A methionine, next in sequence to an aspartate and a proline, marks the site on our target, the large ribosomal subunit protein uL22 from a Planctomycetota bacterium. All the structures and outcomes that follow come from computation, and no affinity has been measured.

The target reads: MSTGNRAAAKRARNAKPRRTHRFQAEQHNARISPRKVGLVTTMIQGKRVEDALNELSFDNRRASTMVRKVLQSAVANASSIAGLDPMDLKVVHAVANEGFTLKRFHARGRGRGAAILRRNTHITVAVA

The starting binder, a 112-residue nanobody, reads: EVQLVESGGGLVQAGGSLRLSCVASGIGPNMDNAAWYRQPPGNERDWVATIQGSVTNYADSVKGRFTVSRDNAKNTLYLQMNSLEPEDTATYYCWDFYNAIWGQGTLVTVSS

Co-folded model of the target and the binder:
């Protein structure tokens, strides 16, 4: 009786003060297009962290590796700051926003050039 | 594939110590981000400790008594458990964040 009550009280206490906060992580200016990242963030939106990590581990796309690292960081923040069990977390926010776009001018020797666009992405993942 | 195998569990008297091991094997083991969980008899699984690179974090109920560590050369995660109490009785599991897999567990029984 007393052992179970102690464990339950511990969990409730660790969760309550930080429940009004989401725990998030960001990758700014990831060198990948926002569209490619958006396919992956959409895949994990709303899923349990365990399921999201599992799906990302089987996905070989470069965007999946980046999103997985951001998700792992968000989960780490939740456990280290609030003592939350990672298995109780869900992905509540996963977005890819356009970051800095570098325009490069490639001279062709006659005063003409071609613009080369290098798109970057802000990756944000939050768990609660 | 990747496997996690816990060991070091057993019967110990209150106040005693045990050291648990979790050995990762298989193609591409990664113990950089790992955790210990425990499941007391008849109860849900509880988080115990997390190690991420050089940073460790502990549940309040085990702070000061348990220490998580890692030996990269052996792909092994450790949990040093001191000043054990009967409430620490549980099956202990390791978790690998990268591969999203659990070990099979090792039983720790702390008698009063």
């Amino acid at each position: 009786m007393s052992t179970g009550n102690r464990a339950a009280a511990k969990r409730a206490r660790n969760a309550k003060p930080r429940r009004t906060h989401r725990f998030q992580a960001e990758q700014h200016n990831a060198r990948i297009s926002p569209r490619k990242v958006g396919l992956v963030t959409t895949m994990i939106q709303g899923k349990r962290v365990e399921d999201a990590l599992n799906e990302l581990s089987f996905d070989n796309r470069r965007a999946s590796t980046m999103v997985r690292k951001v998700l792992q960081s968000a989960v780490a923040n939740a456990s280290s700051i609030a003592g939350l069990d990672p298995m109780d977390l869900k992905v509540v926010h996963a977005v890819a926003n356009e970051g800095f776009t570098l325009k490069r001018f490639h001279a062709r020797g006659r005063g003409r050039g071609a613009a080369i666009l290098r798109r970057n992405t802000h990756i944000t993942v939050a768990v609660a | 594939e990747v496997q996690l195998v816990e060991s070091g569990g057993g019967l110990v008297q209150a106040g005693g110590s045990l050291r648990l091991s979790c050995v990762a094997s298989g193609i591409g083991p990664n113990m950089d981000n790992a955790a210990w969980y425990r499941q007391p008899p008849g109860n849900e699984r509880d988080w115990v400790a997390t190690i991420q690179g050089s940073v460790t974090n502990y549940a309040d109920s085990v702070k000061g008594r348990f220490t998580v560590s890692r030996d990269n050369a052996k792909n092994t995660l450790y949990l040093q458990m001191n000043s054990l109490e009967p409430e620490d009785t549980a099956t202990y599991y390791c978790w690998d964040f990268y591969n999203a897999i659990w070990g099979q567990g090792t039983l720790v029984t702390v008698s009063s």

Residues are numbered sequentially along each chain, without an antibody numbering scheme. In the starting model, the binder's Tyr37, Trp95 and Trp102 gather around that methionine, Met87. The binder's Tyr37 also hydrogen-bonds to the target's Asp85, while its Trp47 lies against Gly83, Asp85 and Pro86. Each candidate makes one change to the running best, which begins as this design.

## Lysine at 50

The binder's Thr50, in CDR2, only grazes the target's Ser79. What happens when T50K puts a long, positive side chain there?

The candidate ranks lower than the running best. It has no reliable pose, so we cannot read its contacts, but lysine may be hard to accommodate where a compact, neutral residue sat.

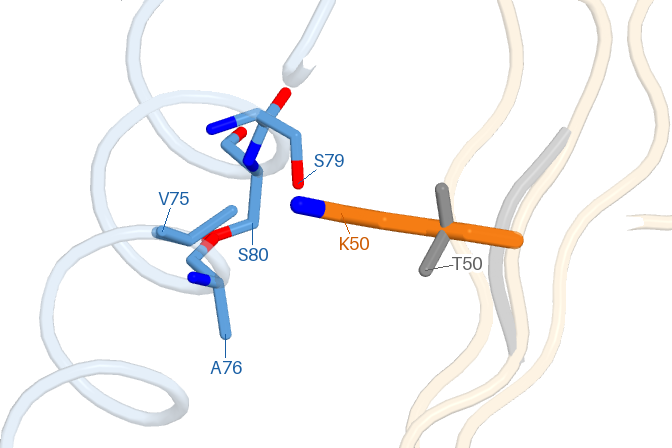
T50K is laid onto the earlier pose near Val75, Ala76, Ser79 and Ser80, with the old side chain gray, the new one orange and the target's residues blue. Only one of the repeated predictions is pictured each time, with dashes for its possible hydrogen bonds; the text counts only contacts that most of the models share.

## Glutamine at 57

Also in CDR2, the binder's Asn57 rests against the target's Ser80. How does N57Q, the same amide on a longer stem, compare?

It is predicted to impair binding. The docking is uncertain, though one extra carbon could carry the amide past the spot that suits it.

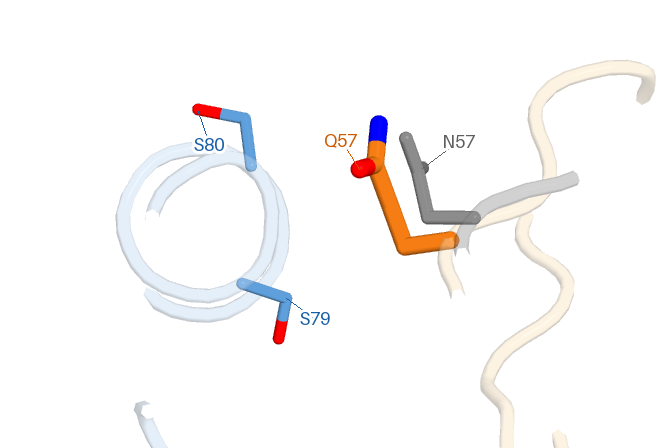
N57Q is shown with the target's Ser79 and Ser80.

## Leucine at 100

Over in CDR3, the binder's Ala100 touches the target's Leu53 and Asn54. What do we expect from A100L?

Leucine comes out behind in the prediction, with no dependable placement. Pairing two leucines is chemically reasonable, so the difficulty may be the length of the side chain.

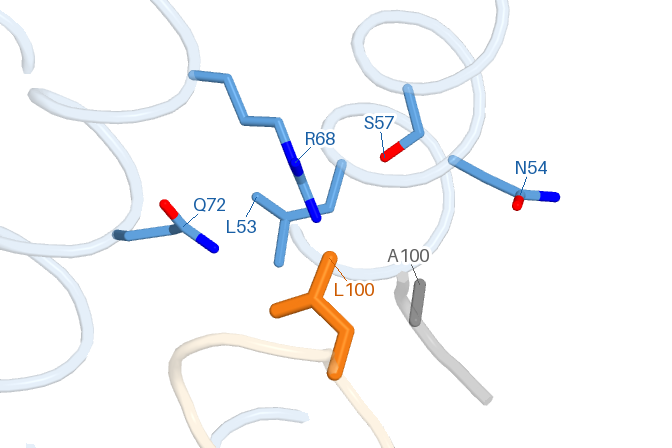
A100L appears with the target's Leu53, Asn54, Ser57, Arg68 and Gln72.

## Asparagine at 100

One of Ala100's two partners on the target, Asn54, is polar. How does A100N fare with an amide of its own?

It underperforms in silico. Without a trustworthy pose we can only infer that an amide makes a poor neighbour for the other partner, the hydrophobic Leu53.

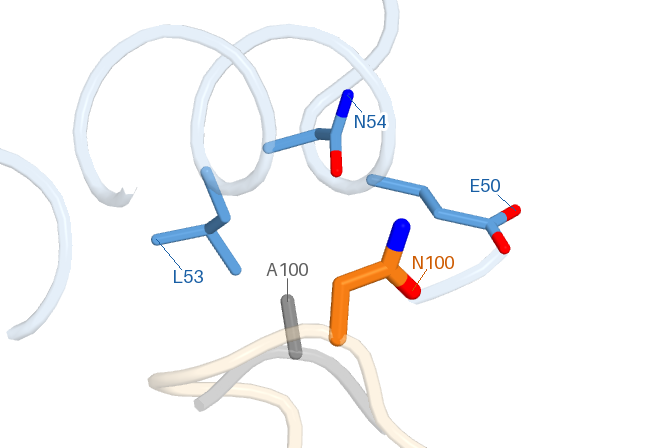
A100N is drawn beside the target's Glu50, Leu53 and Asn54.

## Tyrosine at 57

What if N57Y replaces the small amide on the target's Ser80 with a ring and a hydroxyl?

This candidate ranks lower, and its position on the target is unresolved. Tyrosine can still form hydrogen bonds, but probably at too great a reach.

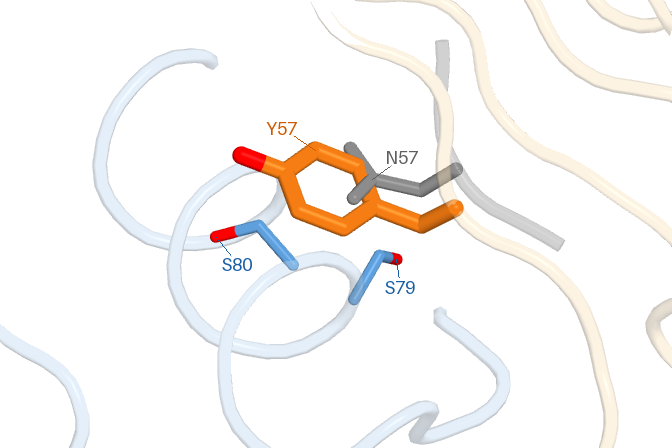
N57Y is shown near the target's Ser79 and Ser80.

## Isoleucine at 95

The binder's Trp95, in CDR3, leans on the target's Met87. What does the smaller hydrophobe of W95I do?

The change is predicted to impair binding, and no clear pose emerges. Methionine often packs well on aromatic faces, and isoleucine presumably cannot replace so broad a surface.

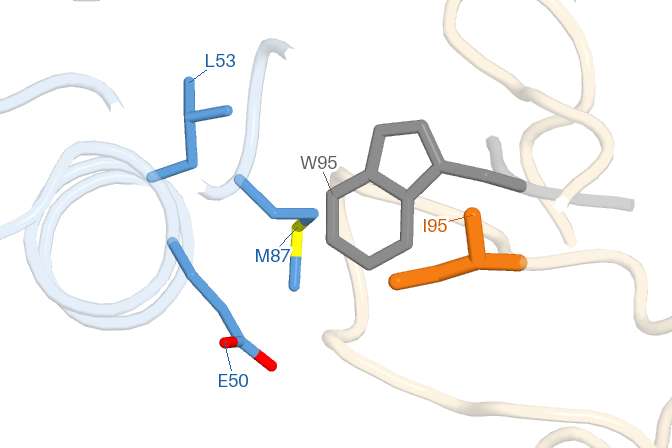
W95I appears with the target's Glu50, Leu53 and Met87.

## Leucine at 57

Leucine has roughly asparagine's outline, but is bulkier and nonpolar. How does N57L do at the contact with the target's Ser80?

It comes out behind in the prediction. The modelled arrangement is unreliable, but a greasy tip plausibly offers a serine less than an amide does.

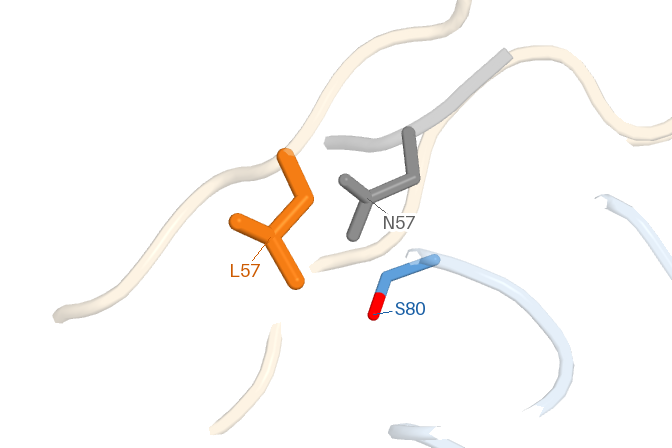
N57L is drawn with the target's Ser80.

## Aspartate at 50

Return to the binder's Thr50, at the fringe of the target's Ser79. What about a short, negative side chain, T50D?

Aspartate ranks lower and gives no firm pose. Since both charges lose here, the position may simply dislike charge, or the binder's own strand may favor a threonine.

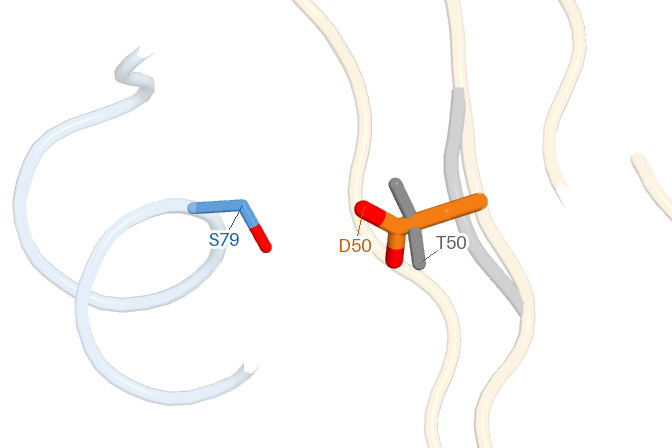
T50D is laid onto the earlier pose beside the target's Ser79.

## Asparagine at 97

The binder's Phe97, in CDR3, packs against the target's Pro86 and hydrogen-bonds through its backbone to Gln72. Where does F97N leave us?

It underperforms the running best in silico, and the docking is doubtful. Asparagine can in principle make the same backbone bond, which points to the lost ring as the likely cost.

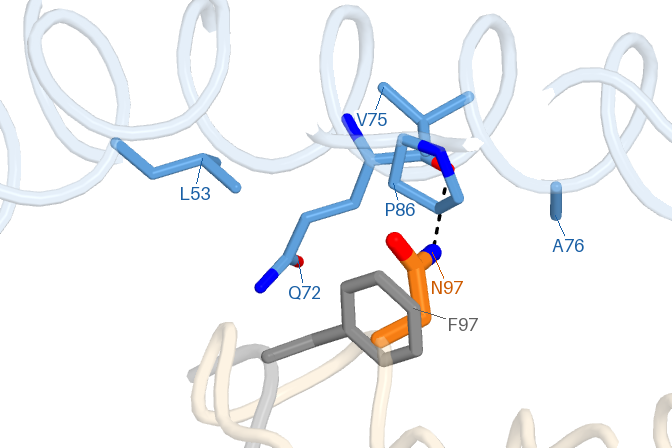
F97N is shown among the target's Leu53, Gln72, Val75, Ala76 and Pro86.

## Leucine at 97

F97L keeps a hydrophobic side chain where Phe97 meets the target's Pro86. How much does the shape matter?

Leucine is predicted to impair binding. We have no secure contacts to inspect, but aromatic rings stack well on proline, and hydrophobicity alone seems insufficient.

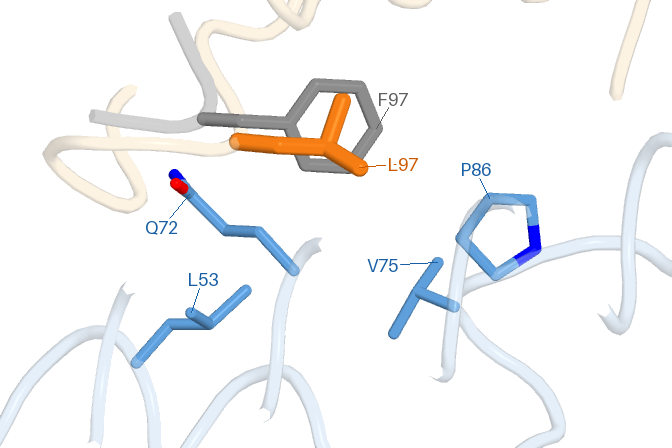
F97L appears with the target's Leu53, Gln72, Val75 and Pro86.

## Phenylalanine at 98

The binder's Tyr98, next along CDR3, both packs against the target's Arg68 and hydrogen-bonds to it. What follows when Y98F removes the hydroxyl?

The candidate ranks about level, and the running best stays. The hydroxyl appears dispensable, although the uncertain pose leaves open whether the ring stays put.

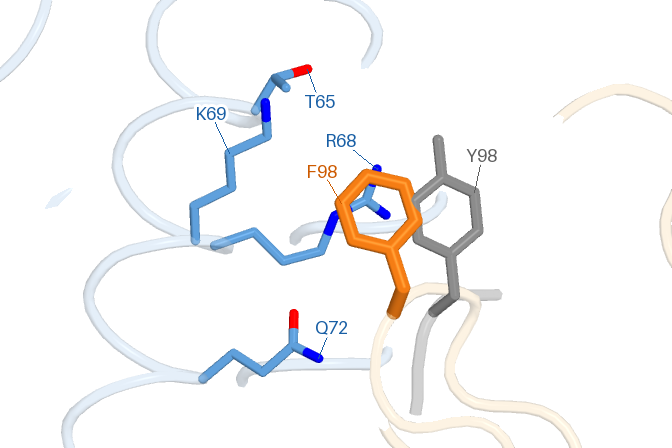
Y98F is drawn with the target's Thr65, Arg68, Lys69 and Gln72.

## Methionine at 57

How does a flexible side chain, introduced by N57M, fare where the binder's Asn57 meets the target's Ser80?

Methionine comes out behind in the prediction, without a settled pose. Flexibility apparently does not compensate for added length and lost polarity.

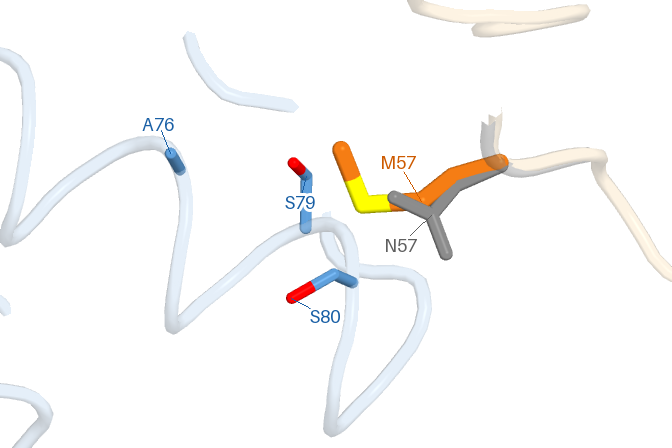
N57M is laid onto the earlier pose near the target's Ala76, Ser79 and Ser80.

## Glutamine at 100

A100Q extends an amide farther than asparagine does from Ala100's place beside the target's Leu53 and Asn54. What does the reach change?

Glutamine also ranks lower than the running best and cannot be placed with confidence. All three replacements so far extend well beyond alanine, suggesting limited room.

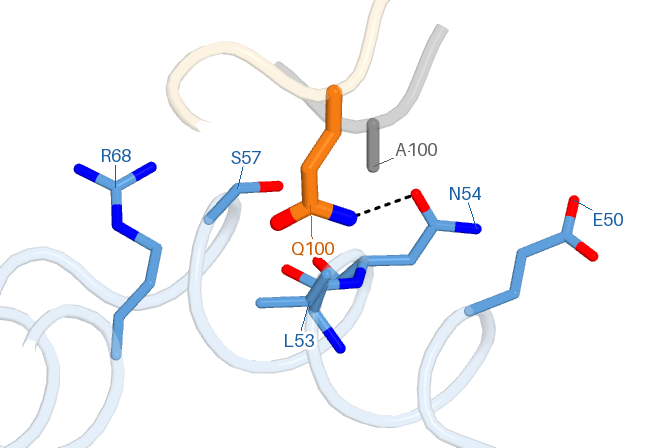
A100Q is shown with the target's Glu50, Leu53, Asn54, Ser57 and Arg68.

## Tyrosine at 97

What if F97Y adds a hydroxyl to the ring that lies on the target's Pro86?

The prediction is essentially a tie, so the running best keeps Phe97. This pose is uncertain too, yet set beside the asparagine and leucine results, the tie suggests that the aromatic ring is what counts.

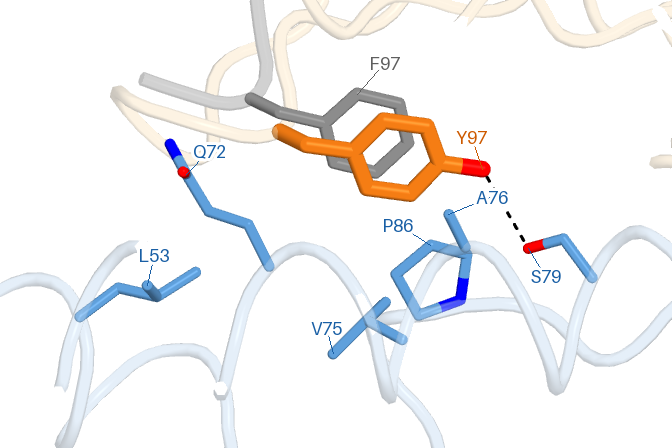
F97Y appears among the target's Leu53, Gln72, Val75, Ala76, Ser79 and Pro86.

## Phenylalanine at 57

N57F offers the target's Ser80 a plain ring in place of Asn57's amide. How does that rank?

It underperforms in silico, again lacking a credible pose. Every replacement tried here is bulkier than asparagine and all lose, so a short polar side chain seems to suit this spot.

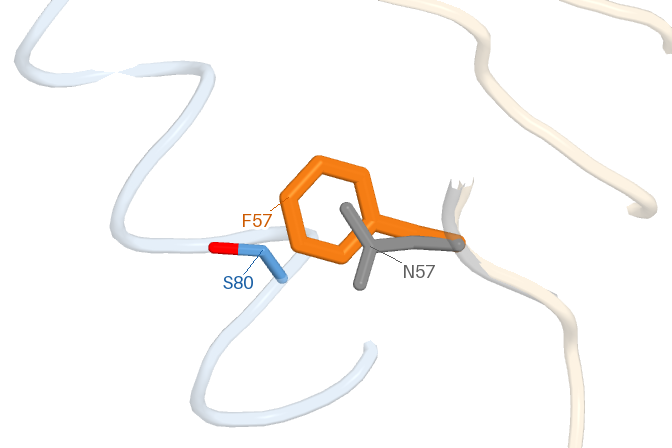
N57F is laid onto the earlier pose beside the target's Ser80.

## Valine at 100

A100V adds two methyl groups close to the backbone, where the binder's Ala100 touches the target's Leu53 and Asn54. Which way does it go?

Valine is predicted to improve binding, and this candidate becomes the running best. Val100 packs against Leu53, and the whole binder shifts. Its Val55 now meets the target's Ser80, its Asn57 hydrogen-bonds to the backbone of Ser79, and its Tyr98 loses both contacts with Arg68.

Valine probably supplies hydrophobic surface without leucine's length or the polarity of the amides. With so much moving, however, we cannot assign the gain to one contact.

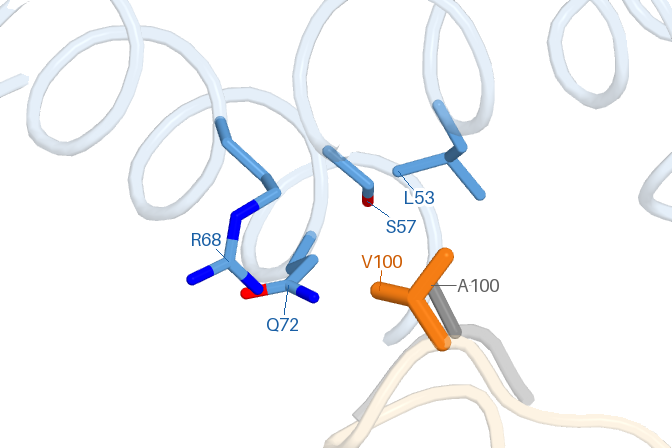
A100V is shown with the old binder laid onto the new pose, near the target's Leu53, Ser57, Arg68 and Gln72.

## Arginine at 98

In the running best, now carrying Val100, the binder's Tyr98 hydrogen-bonds through its backbone to the target's Gln72. What does Y98R do?

It comes out far behind in the prediction, with no reliable pose. A backbone bond alone does not explain such sensitivity to the side chain. Phenylalanine was tolerated in the earlier design, so losing the ring may matter, as may bringing a positive charge near the target's Arg68.

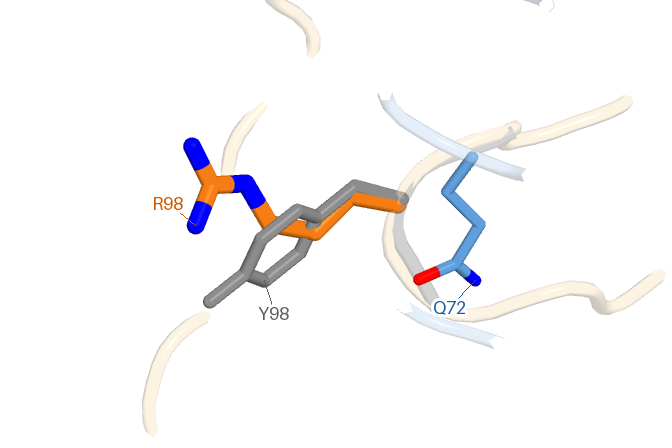
Y98R is laid onto the earlier pose beside the target's Gln72.

## Phenylalanine at 33

The binder's Asn33, in CDR1, just brushes the target's Ala76 and Ser79. What happens with the large ring of N33F?

This candidate outperforms the running best in silico by a wide margin and takes its place. Phe33 packs against Val75, Ala76 and Ser79. These small helix residues present a largely nonpolar patch, and the ring likely fills space that asparagine left open.

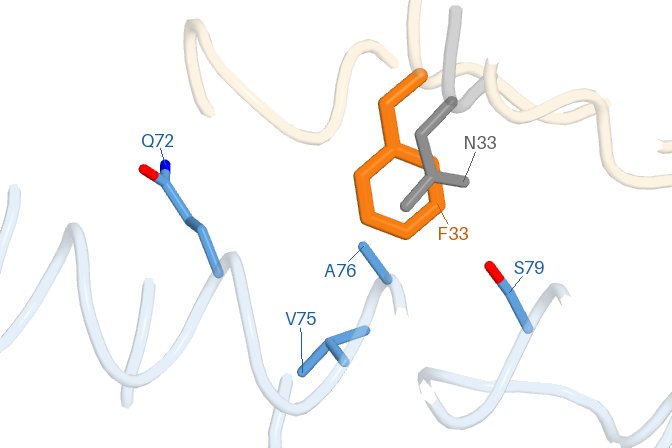
N33F is drawn with the target's Gln72, Val75, Ala76 and Ser79.

## The design and the site

The best design overall carries A100V and N33F. It ranks far higher than the start, and its interface is predicted with confidence.

Its sequence is: EVQLVESGGGLVQAGGSLRLSCVASGIGPNMDFAAWYRQPPGNERDWVATIQGSVTNYADSVKGRFTVSRDNAKNTLYLQMNSLEPEDTATYYCWDFYNVIWGQGTLVTVSS

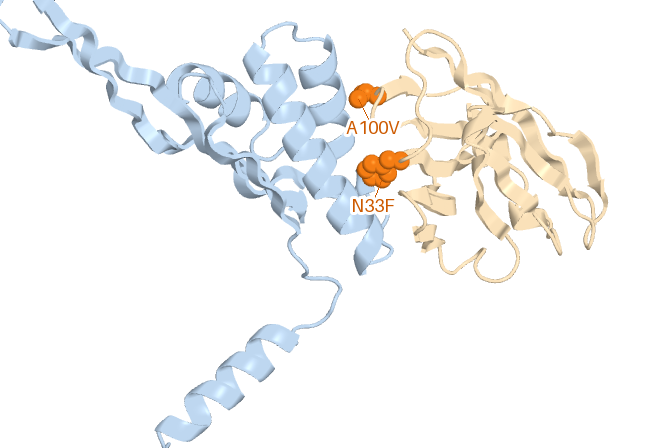
The whole final complex is shown with the target pale blue, the binder pale orange and the side chains that differ from the start as orange spheres.

So what does this target want? The predictions favor aromatic cover over its nonpolar surface. The binder's Phe33 lies on Val75, Ala76 and Ser79, its Phe97 on Val75, Pro86 and Met87, and its Trp95 on Met87. Position 98 also appears to prefer a ring: Tyr98 packs on the target's Gln72, and the backbones of both 97 and 98 hydrogen-bond to that residue.

The binder's framework contributes too, though no candidate tests it. Trp47 covers the target's Gly83 through Pro86, while Tyr37 and Trp102 touch Met87 and hydrogen-bond to Asp85 and Glu50, respectively. The binder's Arg45 forms a salt bridge with Glu50, but sits close to the like charge of the target's Arg48.

Elsewhere the predictions favor compact side chains on the binder: valine at 100 against the target's Leu53, Asn54 and Ser57, asparagine at 57 by the backbone of Ser79, and threonine at 50. They weigh against charge at 50, anything bulkier at 57, leucine or amides at 100, arginine at 98, and giving up the rings at 95 and 97.